Student: This site mixes acidic side chains with small hydrophobic patches across helices, strands and loops. How does a binder cover the greasy parts without burying charges that have no partner? The target is a nucleotidyltransferase domain-containing protein from Planctomycetota, possibly just one domain of it, and the binder is a nanobody.

Target: MIEKAHVNGNGADRHLLAQCKAAICEVAPEAHVVLYGSRARGDARDDSDYDLLVLVDREVDVSLERAIVDRLAPLEARTGKALTTLVYNRTQWNSPLYRAMPLHQSVAREGRTL

Starting nanobody: EVQLVESGGGLVQPGGSLRLSCTTSTSISSLLSAGWYRQAPGKQRELVASIYYNGKTIYADSMKGRFTISRDNARNTVFLEMNNLTTEDTAVYYCNAKLFSLLSGRRRYWGQGTQVTVSS

In silico complex, binder last:
């Protein structure tokens, strides 16, 4: 079996992403979390942010977004990495209006489910 | 569109102090968070400090004790007070703001950065 070239080099990213997923799911256990942007494309360099899409099965309000940010803030403090989320209701995300967004097309093209 | 304008960088001797300012084009009280990151030559951009919607402050573990983040909501300004600076603090310092999710899909903004140089 041929070993993947970057398995050991990506261990820190996989660990951080697992921690992000766990933290988000403590707030919204059914959340579908997708990495997108330069980290998902594989063209990130040393200073790239982590962009996370969070799809939930409830209405998204200020309280939910605040709770997610509160759970991610300690990870940012420990790692020094910028962790940014976009939070949407899953049904609305799959609606024609949202499917027309450039972001939706980027996530469909390059997103990686966590 | 949110604009962030940093100021207050410059040259300072080791042991010195600087105060950075970031003025936002939107109300600070409407943000999820605002904060400061820095990038030294050849290094990854790293968190320095953030102040959150509820006034809570978070500092990167490596920065504790020397830096203080604060805000003035009436002037839409976030500050970083840096004390006892060393050459290892030399970097471009960037202001960052995180917003609530919107239809546009954009929820964070970066300033252009301000240079801090600590040298004898």
């Amino acid at each position: 079996m041929i070993e993947k070239a970057h398995v050991n080099g990506n261990g820190a990213d996989r660990h951080l992403l697992a921690q992000c997923k766990a933290a988000i799911c403590e707030v919204a256990p059914e959340a579908h979390v997708v990495l997108y942007g330069s980290r998902a494309r594989g063209d990130a360099r040393d200073d790239s942010d982590y962009d996370l899409l969070v799809l939930v099965d409830r209405e998204v309000d200020v309280s939910l977004e605040r709770a997610i940010v509160d759970r991610l803030a300690p990870l940012e403090a420990r790692t020094g990495k910028a962790l940014t989320t976009l939070v949407y209701n899953r049904t609305q995300w799959n609606s024609p209006l949202y499917r027309a967004m450039p972001l939706h097309q980027s996530v469909a093209r390059e997103g990686r489910t966590l | 569109e949110v604009q962030l304008v940093e100021s207050g960088g410059g040259l300072v001797q080791p042991g010195g102090s600087l105060r950075l300012s970031c003025t936002t084009s939107t109300s600070i009280s409407s943000l999820l968070s605002a904060g400061w990151y820095r990038q030294a030559p050849g290094k990854q951009r790293e968190l320095v400090a953030s102040i959150y919607y509820n006034g809570k402050t978070i500092y990167a573990d490596s920065m504790k004790g020397r830096f203080t983040i604060s805000r003035d909501n009436a002037r839409n300004t976030v500050f970083l007070e840096m004390n006892n600076l060393t050459t290892e603090d030399t970097a471009v310092y960037y202001c960052n703001a995180k917003l609530f999710s919107l239809l546009s899909g954009r929820r964070r903004y970066w300033g252009q950065g301000t240079q801090v140089t600590v040298s004898s």

Tutor: We can follow that through mutations, each made on the running best and compared with it. All structures and binding effects here are computed, not measured. Residues are numbered sequentially along each chain, without an antibody scheme.

Student: The first round is p.Leu32Phe/p.Tyr53Phe/p.Ile58Thr. What happens?

Tutor: It is predicted to be very harmful. Originally, Leu32 in CDR1 rests against target Glu65, Arg66 and Val69. In CDR2, Tyr53 hydrogen-bonds to target Asp70, and Ile58 covers target Ala73 and Ala77. Phenylalanine cannot make that hydrogen bond, but the mutant has no reliable modelled placement, and no single mutation can be blamed.

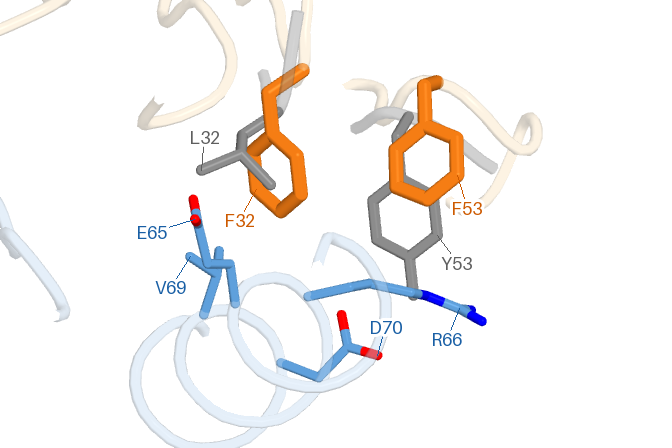
p.Leu32Phe/p.Tyr53Phe near target Glu65, Arg66, Val69 and Asp70, with old side chains gray, new ones orange and target residues blue. These views use one predicted model apiece and draw its polar contacts as dashes; a bond that most other predictions lack is treated as absent in the text.

Student: What about p.Phe100Lys, in CDR3?

Tutor: Computed binding goes down sharply, leaving no trustworthy pose. Phe100 lies against target Val62, Glu65 and Arg66. A flexible, charged lysine probably cannot replace a flat ring on that helix.

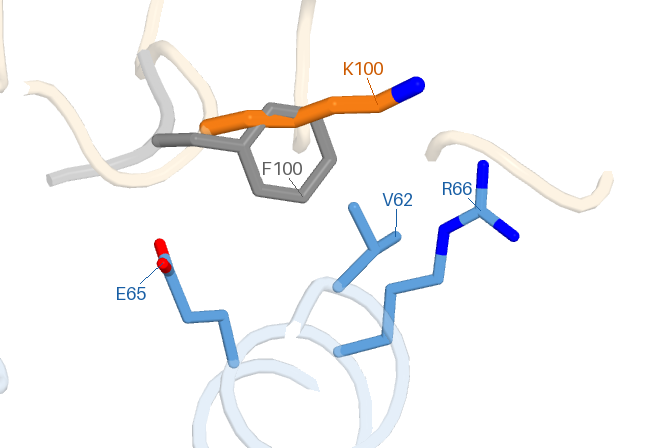
p.Phe100Lys beside target Val62, Glu65 and Arg66.

Student: And p.Tyr52Gly, in CDR2?

Tutor: That is expected to reduce affinity. Tyrosine covers target Val69 and Ala73 and hydrogen-bonds to Glu76. Glycine keeps none of this, presumably leaving the patch bare.

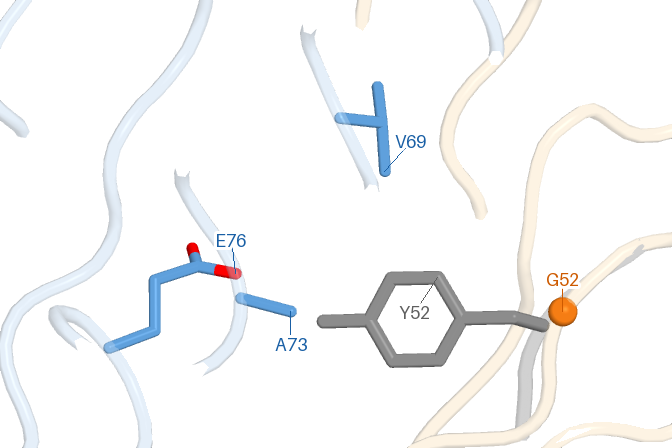
p.Tyr52Gly beside target Val69, Ala73 and Glu76.

Student: How does p.Leu32Pro/p.Gly105Asn/p.Arg107Gln fare?

Tutor: It is predicted to be harmless, without a gain, so it is not kept. Of leucine's partners, Pro32 retains only target Val69. In CDR3, Asn105 stays peripheral, while Gln107 keeps arginine's contacts with target Thr84 and Leu86, adds Thr85 and hydrogen-bonds to Tyr36. Gains may offset losses.

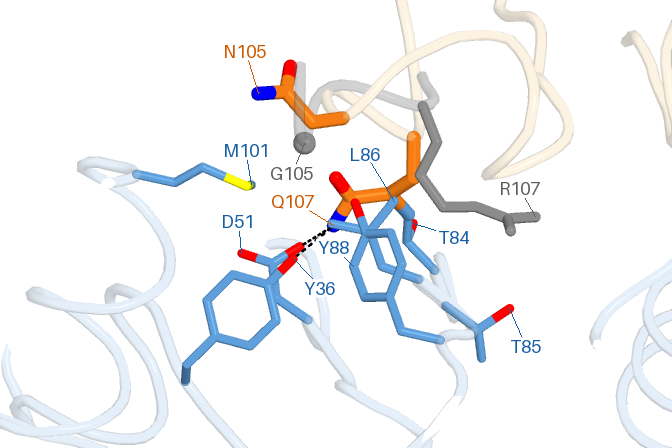
p.Gly105Asn/p.Arg107Gln with target Tyr36, Asp51, Thr84, Leu86 and nearby residues.

Student: What does p.Leu32Ile do?

Tutor: The mutant is predicted to bind much more weakly. Isoleucine keeps target Val69 but loses Glu65 and Arg66. Proline loses those too, in a combination that holds level, so these contacts alone do not explain the drop.

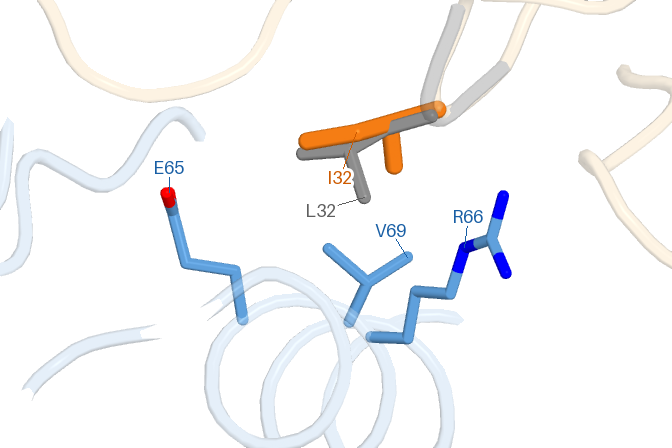
p.Leu32Ile beside target Glu65, Arg66 and Val69.

Student: And p.Lys56Arg, in CDR2?

Tutor: It is predicted to boost binding, and becomes the running best. Lysine has no stable contact, whereas arginine grazes target Asp70 and Pro74. Its broader charged group may suit this acidic helix, though such faint contacts explain little.

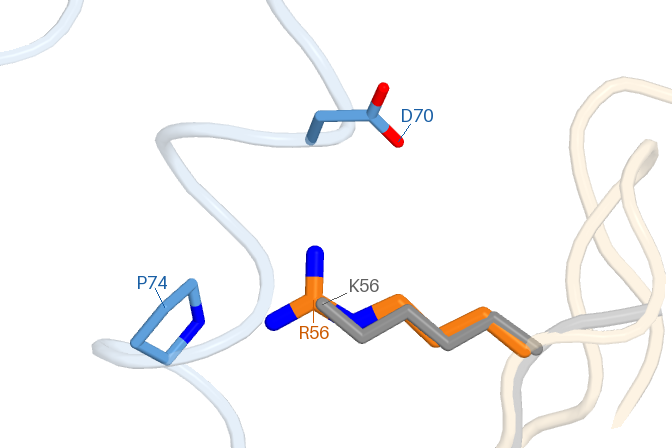
p.Lys56Arg near target Asp70 and Pro74.

Student: What comes of p.Ile58Leu/p.Phe100Tyr?

Tutor: Computed binding goes up, and both mutations are carried forward. Tyr100 preserves the ring's packing and adds a hydrogen bond to target Arg66. The nanobody shifts, with residue 58 moving from target Ala73 and Ala77 to Glu76, Gly80 and Ala82. Either mutation could be responsible.

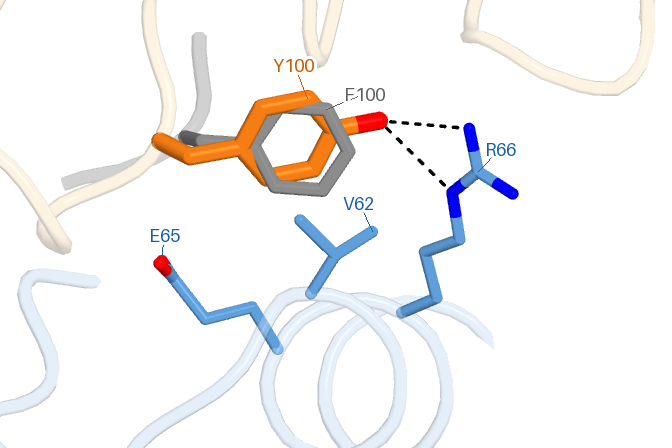
p.Phe100Tyr beside target Val62, Glu65 and Arg66.

Student: What about p.Ser33Ile, in CDR1?

Tutor: It is predicted to diminish binding. Neither side chain touches the target steadily, so any effect is probably indirect. The pose moves, and binder Arg108 loses its salt bridge to target Asp51.

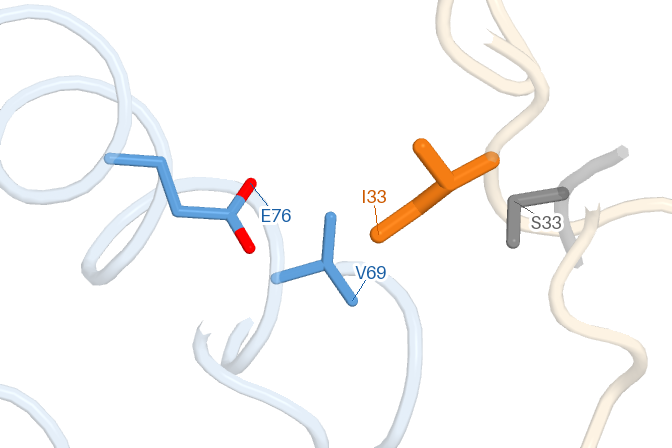
p.Ser33Ile with target Val69 and Glu76.

Student: And p.Tyr52Glu/p.Tyr53Pro/p.Leu102Thr?

Tutor: This is expected to reduce affinity greatly. Glu52 gives up tyrosine's bond to target Glu76 and pairs with Arg66, but sits near the like-charged Asp70. Pro53 loses the hydrogen bond to that aspartate. In CDR3, Thr102 abandons leucine's packing on target Val60, Asp61 and Val62. All three are plausible costs.

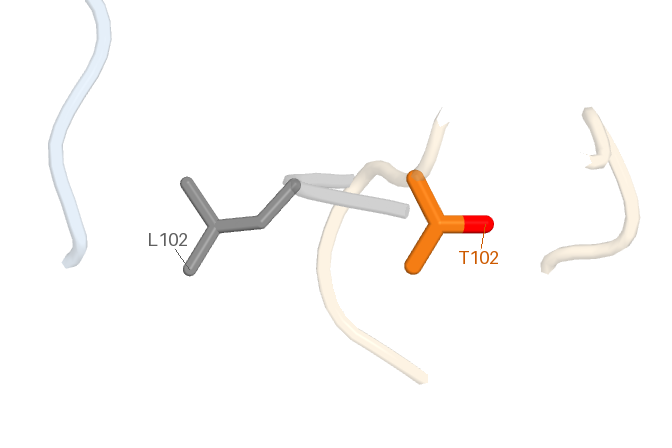
p.Leu102Thr, with the old binder laid onto the new pose and no target residue close enough to draw.

Student: How about p.Ser101Trp, in CDR3?

Tutor: Computed binding falls steeply. Serine's hydroxyl bridges target Glu65 and the backbone of Val87, linking helix and strand. Tryptophan keeps the main-chain bond to Glu65 but loses both side-chain bonds, suggesting that this spot suits a small polar group.

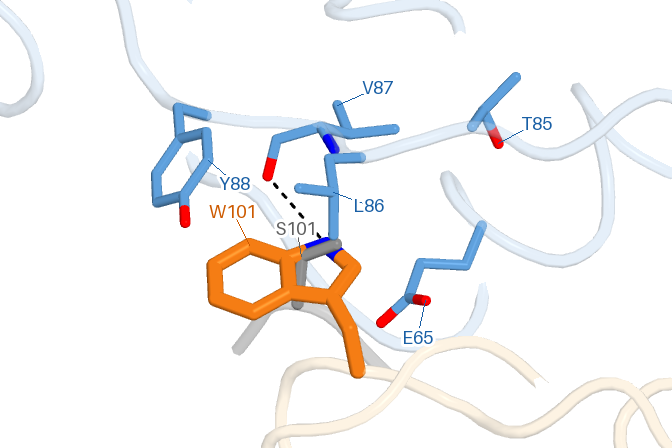
p.Ser101Trp among target Glu65, Thr85, Leu86, Val87 and Tyr88.

Student: What happens with p.Tyr53His/p.Tyr100Phe/p.Leu102Arg?

Tutor: The design is predicted to bind far more weakly. His53 still hydrogen-bonds to target Asp70 but packs less, Phe100 loses target Arg66, and Arg102 leaves the patch around target Val62. This round cannot separate their effects.

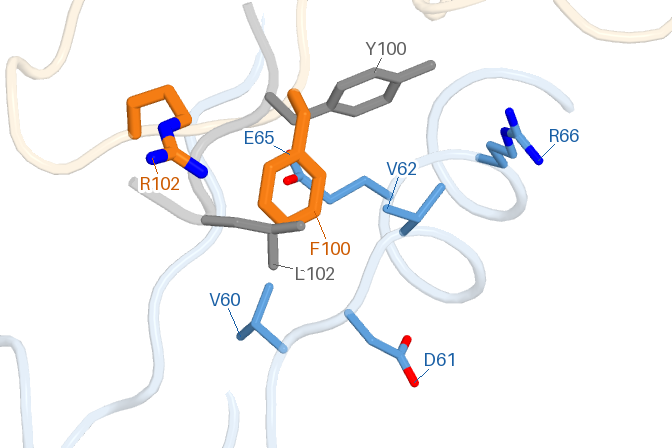
p.Tyr100Phe/p.Leu102Arg with target Val60, Asp61, Val62, Glu65 and Arg66.

Student: And p.Leu102Ile by itself?

Tutor: Computed binding is about unchanged, and leucine stays. Isoleucine loses the packing on target Val60, Asp61 and Val62 but keeps the main-chain bond to Glu65. That packing therefore looks dispensable, which weakens it as an explanation for the drops involving Thr102 and Arg102.

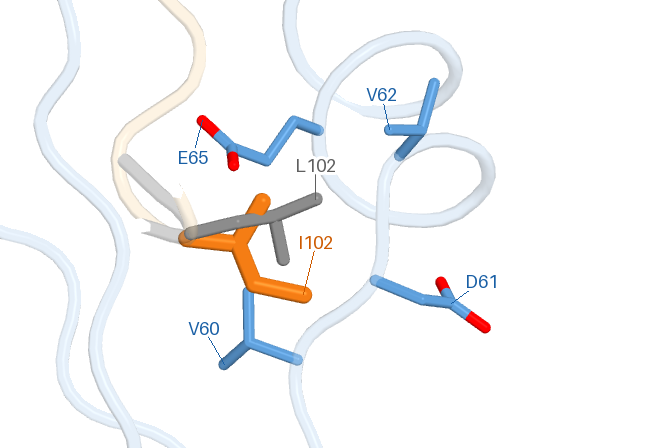
p.Leu102Ile near target Val60, Asp61, Val62 and Glu65.

Student: What does p.Tyr100Trp give?

Tutor: It is predicted to be strongly harmful. Tryptophan touches the same three target residues but loses the hydrogen bond to Arg66. Phenylalanine manages without that bond in earlier designs, so the larger ring's fit is the likelier problem.

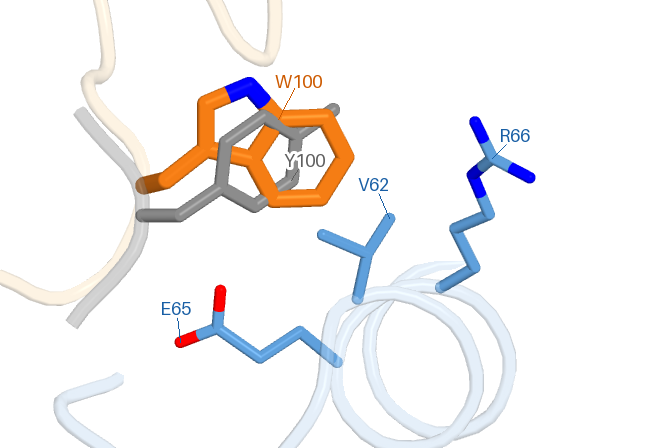
p.Tyr100Trp beside target Val62, Glu65 and Arg66.

Student: And p.Ser101Ile?

Tutor: That is predicted to diminish binding markedly. Isoleucine packs against target Glu65, Leu86 and Val87 but, like tryptophan, loses serine's two side-chain hydrogen bonds. Greasy contact apparently cannot replace them.

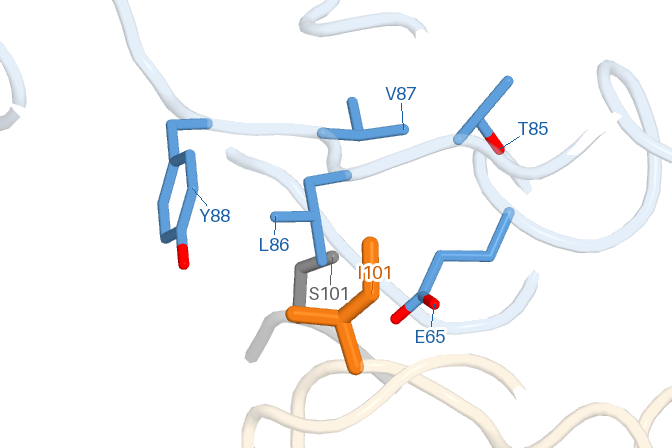
p.Ser101Ile among target Glu65, Thr85, Leu86, Val87 and Tyr88.

Student: How does p.Tyr100Arg do?

Tutor: Computed binding goes down a long way. Arginine forms a salt bridge with target Glu65 but loses all contact with Arg66, whose charge may repel it. As with lysine, a positive charge seems a poor substitute for the ring.

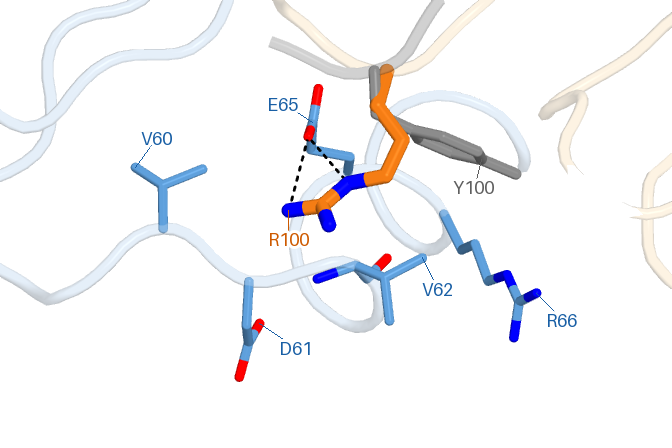
p.Tyr100Arg with target Val60, Asp61, Val62, Glu65 and Arg66.

Student: What about p.Lys98Leu, in CDR3?

Tutor: It is predicted to be harmless but is not adopted. Lysine starts out paired with target Glu76, yet in the running best it only leans on target Thr84. Leucine brushes that residue and Val69, so the charge appears unnecessary here.

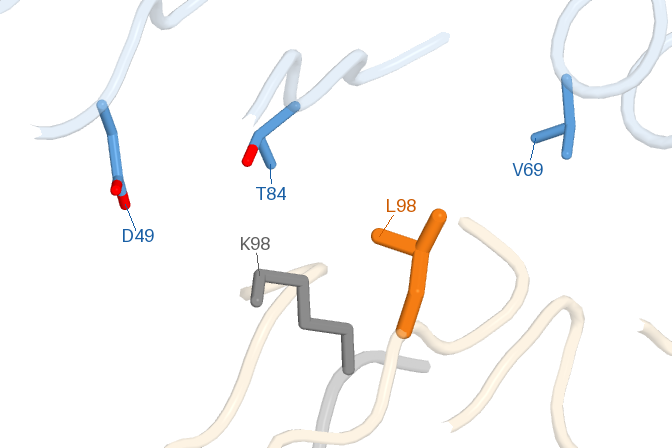
p.Lys98Leu near target Asp49, Val69 and Thr84.

Student: And p.Arg56Gly/p.Leu58Ile/p.Ser104Thr?

Tutor: The combination is expected to reduce affinity. In the running best, Arg56 packs on target Ala73 and forms a salt bridge with Glu76, and glycine loses both. Ile58 returns to target Ala73 and Ala77, while Thr104 in CDR3 loses a faint contact with target Tyr98. Losing arginine may matter, but it is not isolated.

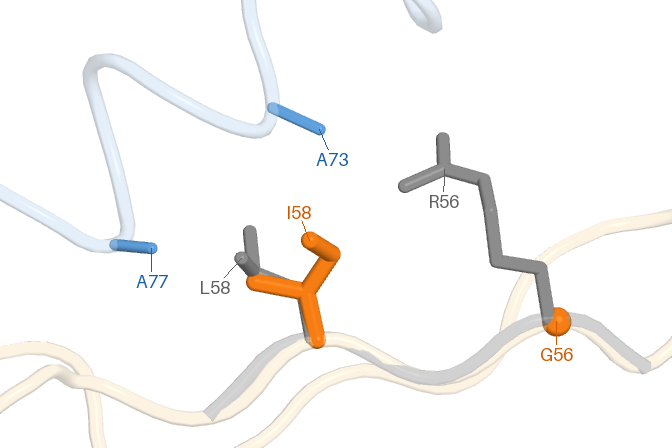
p.Arg56Gly/p.Leu58Ile near target Ala73 and Ala77, with the old binder laid onto the new pose.

Student: What comes of p.Tyr52Leu/p.Ser104Arg/p.Arg106Gly?

Tutor: It is expected to enhance affinity, and becomes the running best. As the pose shifts, Leu52 trades tyrosine's contacts with target Val69 and Glu76 for packing on Ala73. Unlike glycine, it still offers hydrophobic cover. In CDR3, Arg104 has no lasting contact, and Gly106 skims target Leu86 where arginine had no steady partner. No one mutation can take the credit.

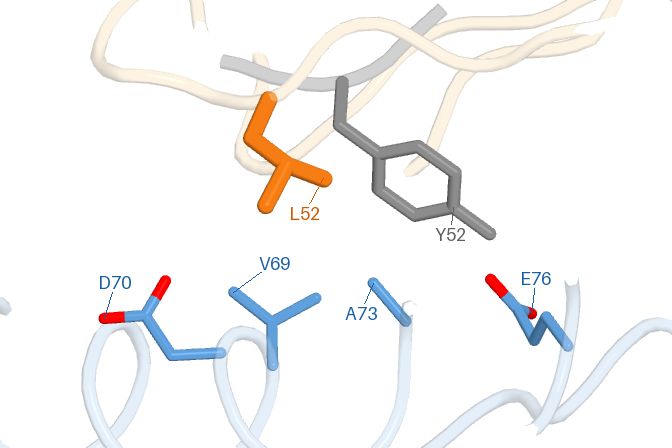
p.Tyr52Leu beside target Val69, Asp70, Ala73 and Glu76.

Student: And p.Lys98Leu/p.Tyr100Phe/p.Gly106Arg?

Tutor: Computed binding holds roughly level, so the running best stands. Leu98 loses a hydrogen bond to the backbone of target Thr85, Phe100 loses one to target Arg66, and Arg106 has no steady contact. New contacts elsewhere, including binder Gln39 with target Asp47, may compensate.

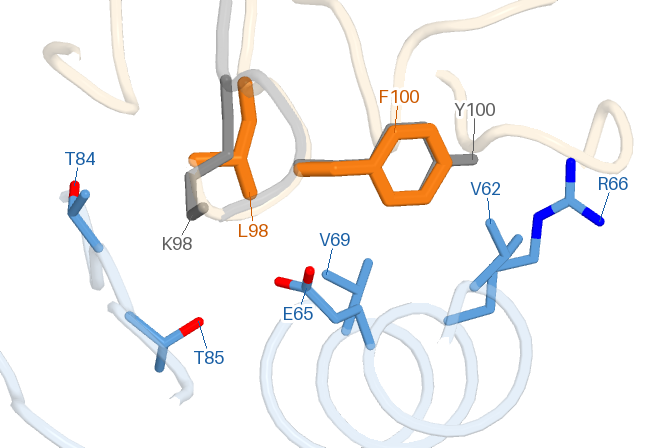
p.Lys98Leu/p.Tyr100Phe with target Val62, Glu65, Arg66, Val69, Thr84 and Thr85.

Student: Which design comes out best overall?

Tutor: The one carrying p.Tyr52Leu/p.Lys56Arg/p.Ile58Leu/p.Phe100Tyr/p.Ser104Arg/p.Arg106Gly. It is predicted to bind much more tightly than the start, with a confidently modelled interface.

Final nanobody: EVQLVESGGGLVQPGGSLRLSCTTSTSISSLLSAGWYRQAPGKQRELVASILYNGRTLYADSMKGRFTISRDNARNTVFLEMNNLTTEDTAVYYCNAKLYSLLRGGRRYWGQGTQVTVSS

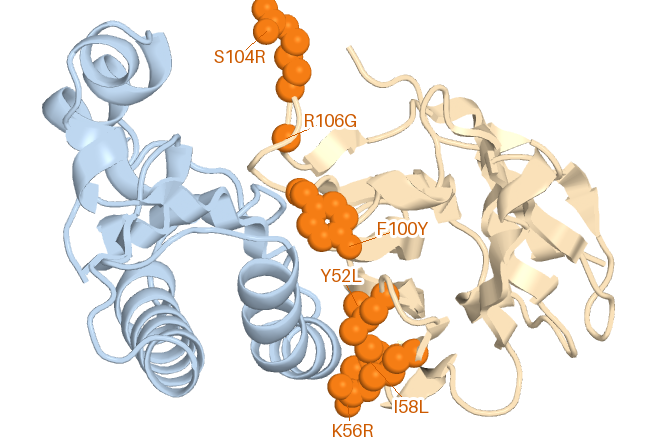
The whole final complex, with the target pale blue, the binder pale orange and side chains that differ from the start as orange spheres.

Student: So what does this target want from a binder?

Tutor: The predictions favor a tyrosine or phenylalanine ring at binder position 100, against target Val62 and Glu65, and a small hydroxyl at 101, bridging target Glu65 and the Val87 backbone. Along the helix, they favor Leu32 over target Val69, Tyr53 bonding to target Asp70, and hydrophobic side chains at 52 and 58 around target Ala73. Arginine is preferred to lysine at 56, although it has no steady contact in the final model.

Other acidic groups find polar partners in that model: binder Arg108 meets target Glu76, and framework residues Gln44, Arg45 and Trp110 engage the target loop from Asp46 to Asp49. None of these four is tested by mutation.

The predictions argue against positive charge or tryptophan at 100, bulky hydrophobic side chains at 101, glycine at 52, and isoleucine at 32 or 33. On this surface, a new salt bridge or extra packing does not seem to repay the loss of a well-fitted ring or hydroxyl.